Interviewer: The site on our target, a DUF4440 domain-containing protein, features a strand methionine whose flexible, greasy side chain meets both helix and loop residues of the starting minibinder.

The target sequence is MASVEQELLALERQFWTGGSKFYQENVDESCLIVFNRDMAGVMSNKDIAATVKNGNRWKDLEIKLKGLVTPSEDTTILSYEARATRESGGRYAALVSTGYAKRDGRWKMVFHQQTPLA

The binder starts as SETEEFIERLGTLIARSVARIAVRELSKDPGMSEKEAERIVRRIFSETTPGMEIDDDEFRRLVRKIREFVRRVNQ

The two are predicted to dock like this:
């Protein structure tokens, strides 16, 4: 593949708008989630996929990559700024970091955090 | 504590996270109506878990569990 960056950004876009089937296929067995002091911990693939069953939660998604590091050939972490409109209306913006581990040649999400911007 | 035990019995990280905040908020008026509790817990859910969804029946069950707990411990 020409670029790990482009591959993972494509996955990120689909995580923002996709439903439970996409999450089931692309999240590892469990994933560390951090949103704020009251929402931080490990969630199973099943529990994470259940949070997105309808899909299409966001529109007008804009992603600006902040950086990407590859500690090993099987581990990549990227960070980006996201801006999007909720399906119900209203703008949302956050700094996002996502960690991926390669399982049987496929990237699976193992870490995801968002820092909401004002 | 009794609150910590209640929260630990909830099955998911999301339910526990939302409940921790909701117990504090609903305890300010333990006698509030179920409709008011739903409004408050819905706001907490949206602020705590941006971009996540919850089934309406599951949500109402969570609200009812939290409200019943708050009423019981403040009797």
């Amino acid at each position: 593949m020409a670029s790990v960056e482009q591959e993972l950004l494509a996955l990120e876009r689909q995580f923002w708008t996709g439903g439970s089937k996409f999450y089931q296929e692309n999240v590892d067995e469990s994933c560390l989630i951090v949103f704020n002091r009251d929402m931080a911990g490990v969630m199973s693939n099943k529990d994470i996929a259940a949070t997105v069953k309808n899909g299409n939660r966001w529109k007008d998604l804009e992603i600006k990559l902040k950086g990407l590091v590859t500690p090993s050939e099987d581990t990549t972490i990227l960070s980006y700024e996201a801006r999007a409109t909720r399906e119900s209306g209203g703008r949302y913006a956050a700094l996002v970091s996502t960690g991926y581990a390669k399982r049987d040649g496929r990237w699976k999400m193992v870490f995801h955090q968002q820092t909401p911007l004002a | 504590s009794e609150t910590e035990e209640f929260i630990e019995r909830l099955g998911t990280l999301i339910a526990r996270s939302v409940a921790r905040i909701a117990v504090r908020e609903l305890s300010k008026d333990p006698g509030m109506s179920e409709k008011e509790a739903e409004r408050i817990v819905r706001r907490i859910f949206s602020e705590t878990t941006p971009g996540m969804e919850i089934d309406d029946d599951e949500f109402r069950r969570l609200v009812r569990k939290i409200r019943e707990f708050v009423r019981r411990v403040n009797q």

How do they fit together?

Designer: All structures and outcomes here come from a prediction model, and no binding has been measured. That methionine is the target's Met39. The binder's second helix lies across it and the neighbouring Asp38 and Met43, while the loop after the binder's third helix reaches the target's Phe35, Thr51 and Arg57.

Interviewer: What happens with histidine in place of both Leu13 and Met52 of the binder?

Designer: Leu13 rests on the target's Met39, Ala40, Gly41 and Met43, and Met52 on its Phe35, Met39 and Thr51. The design comes out behind in the prediction, with no reliable placement on the target. Polar rings may suit these greasy surfaces poorly, though neither can be blamed individually.

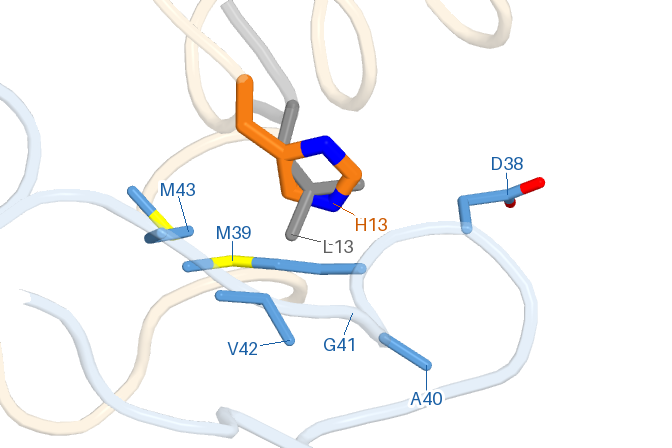
Histidine in place of Leu13 near the target's Met39 and Met43, with the old side chain gray, the new one orange and target residues blue. The close-ups each come from a single predicted structure, whose polar contacts are dashed; the description keeps to bonds found in a majority of the models.

Interviewer: And proline in place of Ile14?

Designer: Ile14, in the second helix, leans on the target's Met39 and Met43. The predicted effect is negative, and the binder's position becomes uncertain. Proline lacks a backbone amide hydrogen and may disturb this helix as the sequence stands.

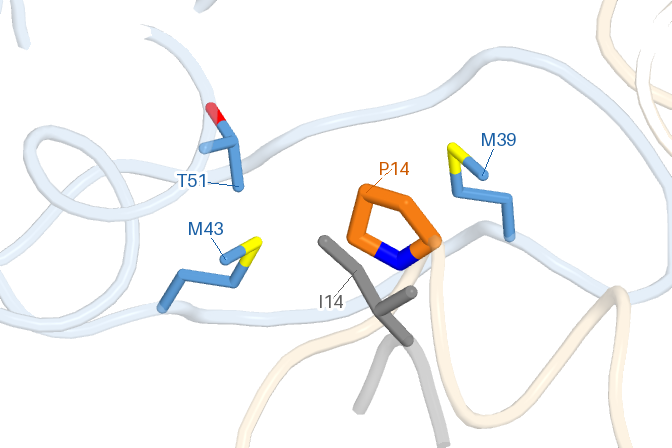
Proline in place of Ile14, with the target's Met39, Met43 and Thr51.

Interviewer: What about glutamate in place of Arg20, valine in place of Thr49 and arginine in place of Asp55?

Designer: Arg20 grazes the target's Asp38, Thr49 contacts its Met39, and Asp55 brushes its Lys53. Together they give a predicted loss and no dependable pose. Both charge reversals could put like charges together, which is one possible cause.

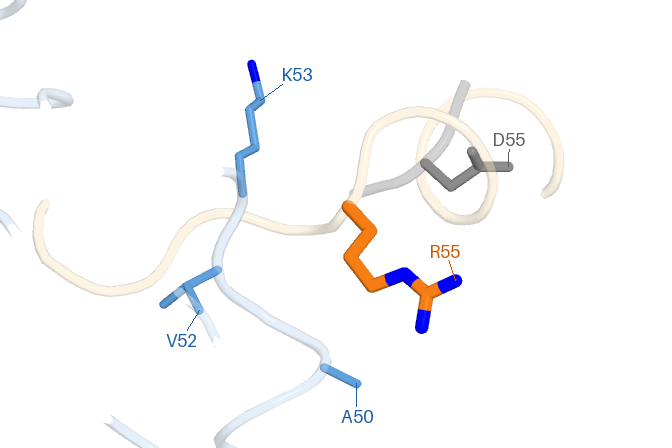
Arginine in place of Asp55, with the target's Ala50, Val52 and Lys53.

Interviewer: Suppose we have valine in place of Ile14, lysine in place of Pro50 and glutamine in place of Met52.

Designer: Ile14 and Met52 cover the target's methionine patch, and Pro50 sits against its Phe35 and Tyr92. This design falls behind in the prediction, without a trustworthy pose. Smaller or more polar side chains plausibly weaken the nonpolar packing.

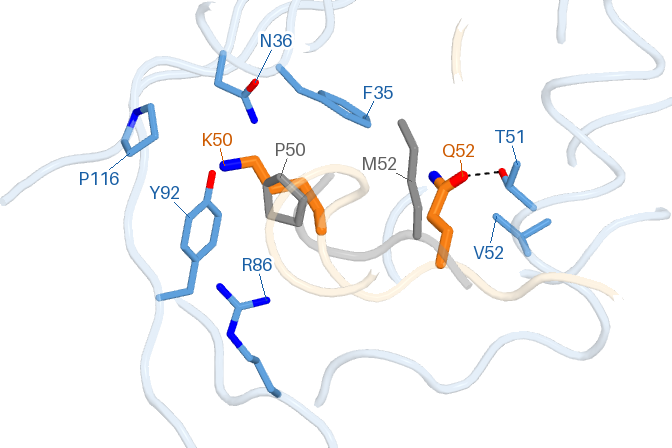
Lysine in place of Pro50 and glutamine in place of Met52, near the target's Phe35, Thr51 and Tyr92.

Interviewer: How about arginine in place of Ile14 and phenylalanine in place of Ile21?

Designer: Ile14 meets the target's Met39 and Met43, and Ile21 meets its Asp38. The result is a predicted loss, and the model cannot place the binder confidently. A charge among methionines or a bulky ring beside aspartate could be responsible.

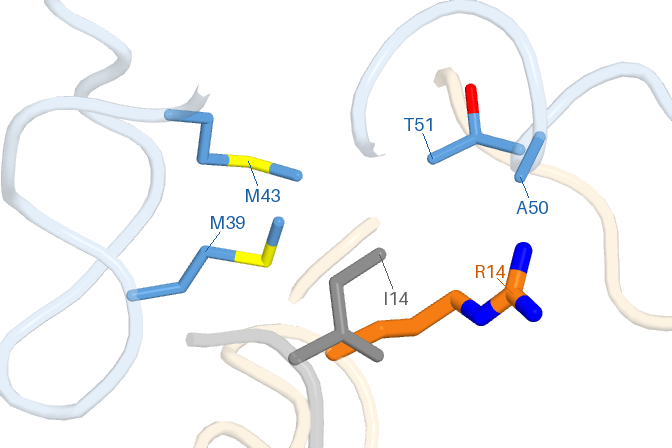
Arginine in place of Ile14, with the target's Met39, Met43 and Thr51.

Interviewer: What of proline in place of Ile14 together with glutamate in place of Ser46?

Designer: Ile14 has its methionine contacts, while Ser46, in the third helix, has no regular partner. The pair comes out ahead in the prediction and becomes the best design so far. Pro14 keeps contact with the target's Met39 and Met43. Since proline alone lost ground, Glu46 makes the difference here, but it has no lasting target contact to explain why.

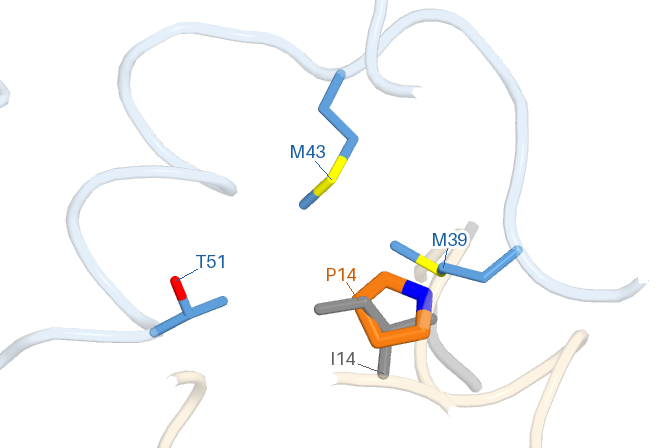
Proline in place of Ile14 beside the target's Met39, Met43 and Thr51.

Interviewer: From there, glycine in place of Ile21?

Designer: Ile21 presses on the target's Asp38. Removing the side chain brings a predicted gain, so glycine stays. Gly21 makes no consistent contact, and the benefit may come from clearing a greasy group away from a carboxylate that prefers water or polar partners.

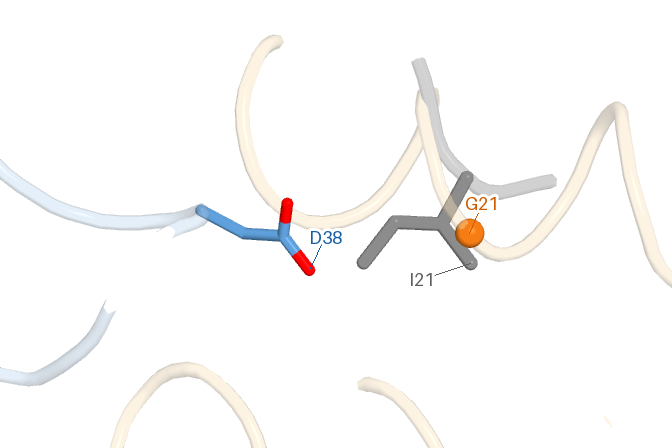
Glycine in place of Ile21, with the target's Asp38.

Interviewer: And threonine in place of Leu13?

Designer: Leu13 spans the target's Met39, Ala40, Gly41 and Met43. The predicted effect is negative. Of those partners Thr13 keeps only Met43, Pro14 loses its methionine contacts, and Ser17 loses its hydrogen bond to the target's Asp38 backbone. New polar contacts elsewhere apparently fail to compensate.

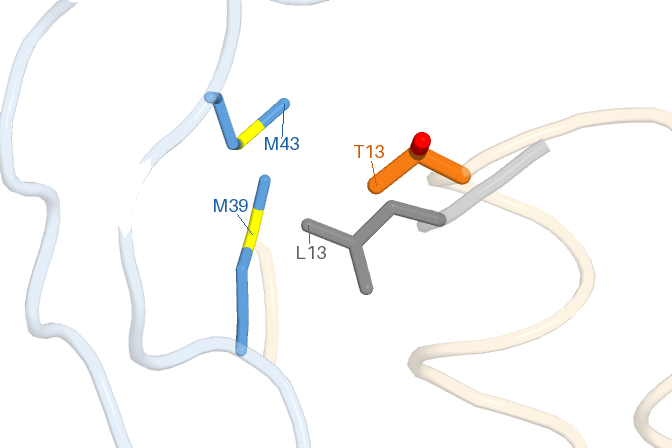
Threonine in place of Leu13 near the target's Met39 and Met43, with the old binder laid onto the new pose.

Interviewer: What does tryptophan in place of Gly51 do?

Designer: This loop glycine hydrogen-bonds through its backbone to the target's Arg57. The predicted loss is large. Trp51 keeps that bond and reaches the target's Phe35, Met39 and Thr51, but the binder's Leu13 and Pro14 lose part of their packing. The big ring may gain its contacts by displacing the helix.

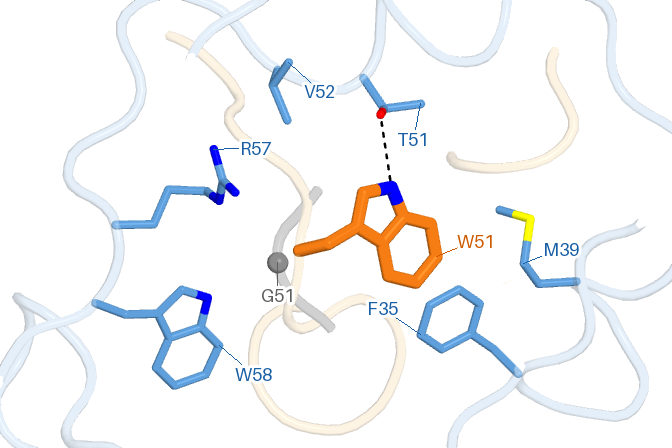
Tryptophan in place of Gly51, with the target's Phe35, Met39, Thr51 and Arg57.

Interviewer: And methionine in place of Arg24?

Designer: Arg24, on the second helix, lies near a like charge, the target's Arg37. The design comes out behind in the prediction. Met24 finds no stable partner, and the binder's Met52 leaves the target's Met43. Relieving the apparent repulsion is not enough, perhaps because arginine suits the nearby target Asp38.

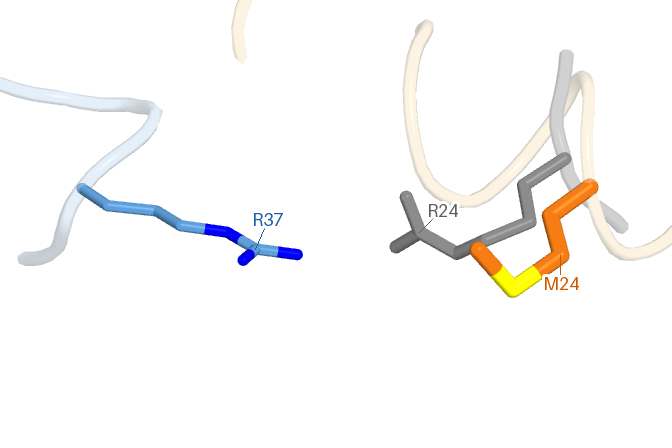
Methionine in place of Arg24, with the target's Arg37.

Interviewer: What about threonine in place of Pro14 and aspartate in place of Glu47?

Designer: Pro14 rests on the target's Met39 and Met43, and Glu47 just skims its Asn36. The predicted effect is strongly negative. Thr14 only grazes the methionines, while the binder's Asp47 remains marginal. Lost packing at position 14 is a likely cause, though it is not isolated.

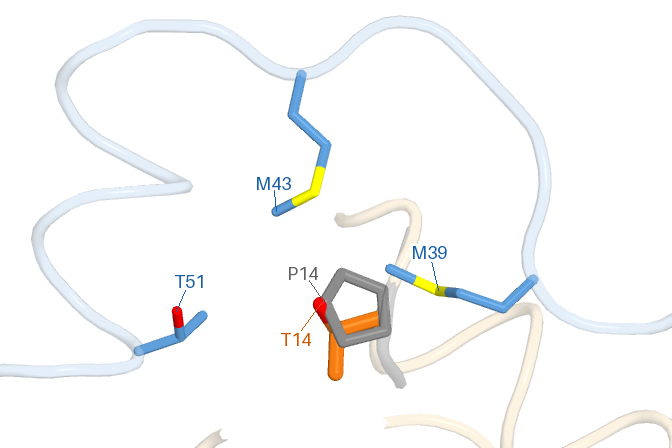
Threonine in place of Pro14, with the target's Met39, Met43 and Thr51.

Interviewer: And arginine in place of Glu46 with glutamine in place of Glu47?

Designer: Glu46 lightly touches the target's Arg86 and Ser88, and Glu47 its Asn36. The design falls far behind in the prediction, with no credible pose. Making this stretch more positive beside the target's Arg86 may cause repulsion.

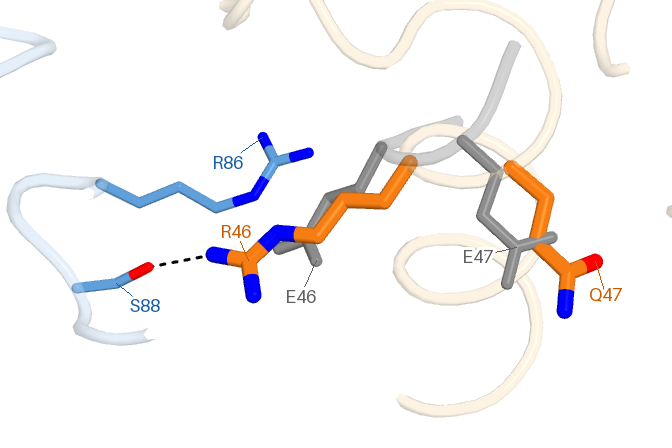
Arginine in place of Glu46 and glutamine in place of Glu47, near the target's Arg86 and Ser88.

Interviewer: How does threonine in place of Leu13 fare alongside leucine in place of Ala15?

Designer: Leu13 covers the target's strand from Met39 to Gly41, plus Met43, and Ala15 has no regular partner. There is a predicted gain, and both substitutions are carried forward. Thr13 contacts the target's Met43 and Asp47, hydrogen-bonding to the latter, and Pro14 reaches the target's Thr51. Threonine alone was unfavorable, so Leu15 matters despite having no steady target contact. It may help position the helix.

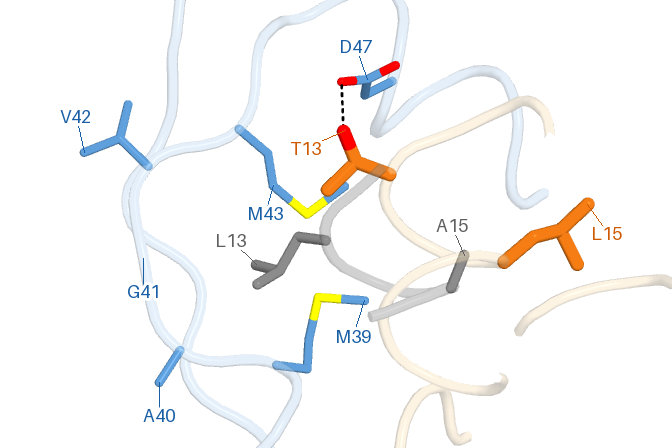
Threonine in place of Leu13 and leucine in place of Ala15, with the target's Met39, Met43 and Asp47.

Interviewer: What about proline in place of Gly11, alanine in place of Glu38 and aspartate in place of Glu47?

Designer: The binder's Gly11 and Glu38 make no sustained contact, and Glu47 brushes the target's Phe35 and Asn36. The predicted effect is positive, making this the best design so far. The contacts are essentially unchanged and do not explain it. Proline might stiffen the loop before the second helix, but no single substitution can take credit.

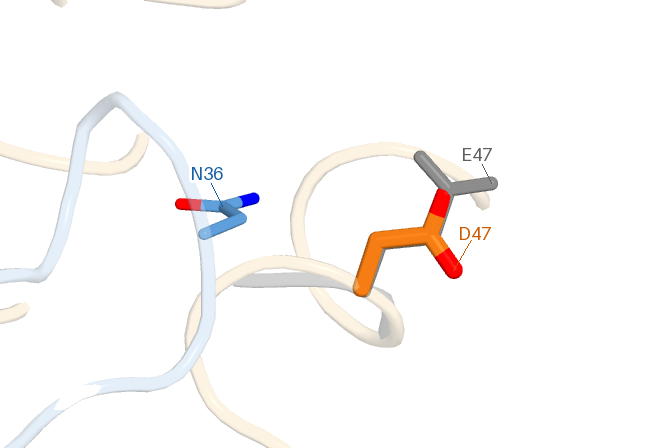
Aspartate in place of the binder's Glu47, with the target's Asn36.

Interviewer: And asparagine in place of Asp55?

Designer: Asp55, in the loop, forms a salt bridge with the target's Lys53. The prediction is about level, so aspartate stays. Asn55 loses the bridge, which suggests it is dispensable, perhaps because the binder's Glu58 also pairs with that lysine.

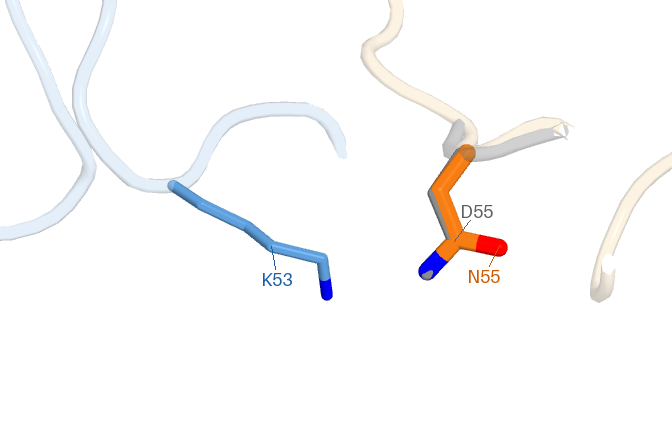
Asparagine in place of Asp55, with the target's Lys53.

Interviewer: What happens with proline in place of Ser17 and serine in place of the binder's Asp47?

Designer: Ser17 touches the target's Asp38 and Met39 and hydrogen-bonds to the Asp38 backbone. The binder's Asp47 skims the target's Phe35 and Asn36. A large predicted loss follows. Ser47 gains a backbone bond to Asn36, but Pro17 cannot replace serine's bond, and Thr13 loses its target contacts. Proline within the helix may be unseating it.

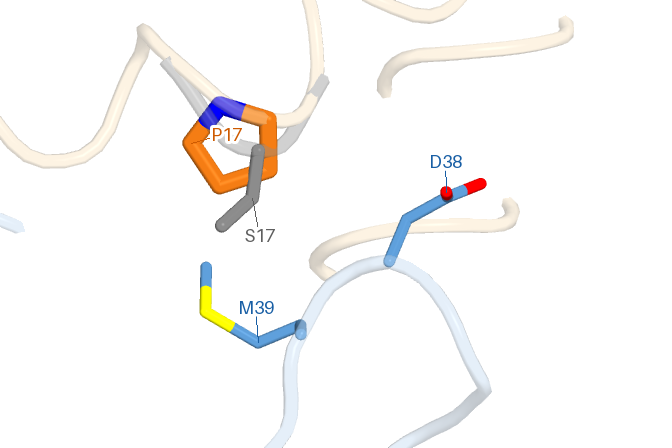
Proline in place of Ser17, with the target's Asp38 and Met39.

Interviewer: Consider leucine in place of Thr13, serine in place of Thr48 and aspartate in place of Glu58.

Designer: Thr13 touches the target's Met43 and bonds to its Asp47, Thr48 bonds to its Asn36, and Glu58 pairs with its Lys53. This comes out well behind in the prediction. Leu13 regains its old packing but has no hydroxyl for that bond, Ser48 holds Asn36 only through its backbone, and the shorter Asp58 loses the salt bridge. Any of these could contribute.

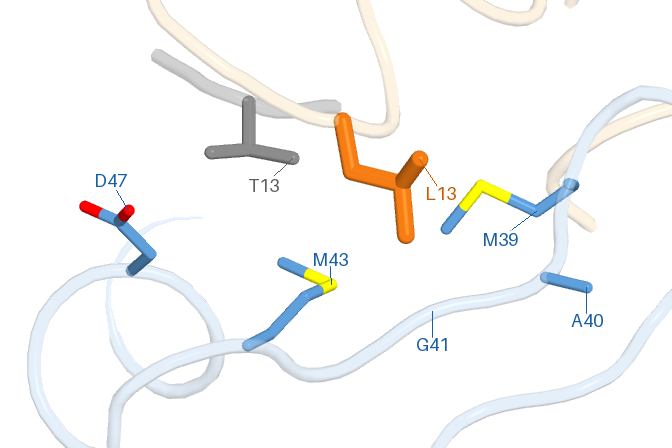
Leucine in place of Thr13, with the target's Met39, Met43 and Asp47.

Interviewer: And asparagine in place of Thr48 with phenylalanine in place of Pro50?

Designer: Thr48 nestles against and bonds to the target's Asn36, while Pro50 meets its Phe35 and Tyr92. The predicted effect is sharply negative. Asn48 keeps a bond to Asn36, but Phe50 moves to other target residues, including Phe15, Trp16 and Tyr23. Thr13, Pro14 and Ser17 all lose packing, so the larger ring may be pulling the binder out of position.

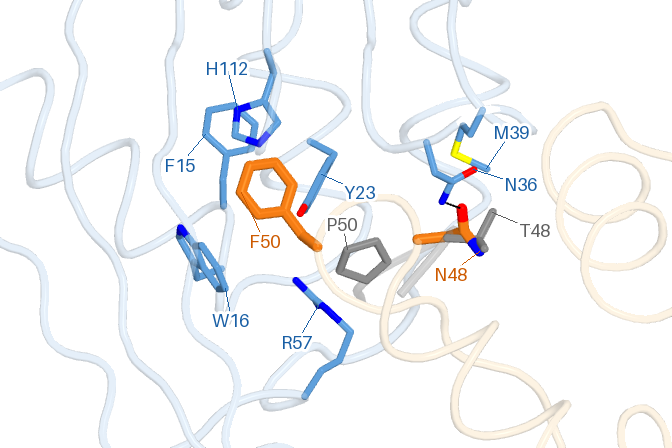
Phenylalanine in place of Pro50 and asparagine in place of Thr48, near the target's Trp16, Tyr23 and Asn36, with the old binder laid onto the new pose.

Interviewer: What about tryptophan in place of Arg24?

Designer: Arg24 now lies against the target's Arg37 and forms a salt bridge with its Asp38. The substitution brings a large predicted loss. Trp24 holds no contact, and Thr48 lets go of the target's Asn36. As with methionine, an uncharged side chain seems a poor match for this charged loop.

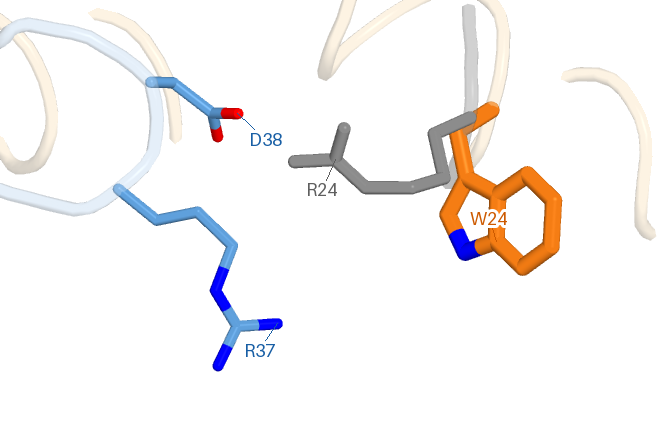
Tryptophan in place of Arg24, with the target's Arg37 and Asp38.

Interviewer: Which design is best overall?

Designer: The one carrying Pro11, Thr13, Pro14, Leu15, Gly21, Ala38, Glu46 and Asp47. It comes out far ahead of the start in the prediction, with a confidently modelled interface.

Its sequence is SETEEFIERLPTTPLRSVARGAVRELSKDPGMSEKEAARIVRRIFEDTTPGMEIDDDEFRRLVRKIREFVRRVNQ

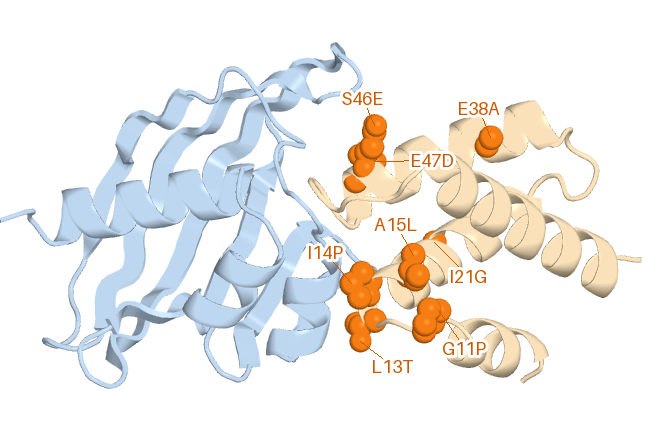
The whole final complex, with the target pale blue, the binder pale orange and side chains that differ from the start as orange spheres.

Interviewer: So what does this target want from a binder?

Designer: The predictions favor compact side chains over the target's Met39 and Met43: Pro14, in the company of Glu46, and Thr13, in the company of Leu15, with its hydroxyl bonded to the target's Asp47. Around the target's Asp38 they favor a small hydrogen-bond donor at binder position 17, glycine at 21 and arginine at 24.

Further along, the favored design sets Glu46 by the target's Arg86, Thr48 on its Asn36, Pro50 on its Phe35 and Tyr92, and Met52 on its Thr51. The binder's Glu53 hydrogen-bonds along the target's backbone from Thr51 to Gly55, and Glu58 meets the target's Lys53, while the charge at binder position 55 appears optional.

The predictions discourage tryptophan at binder position 51 and nonpolar residues at 24. On the weaker evidence of combined substitutions, they also discourage proline at 17, arginine at 46 and a large ring at 50.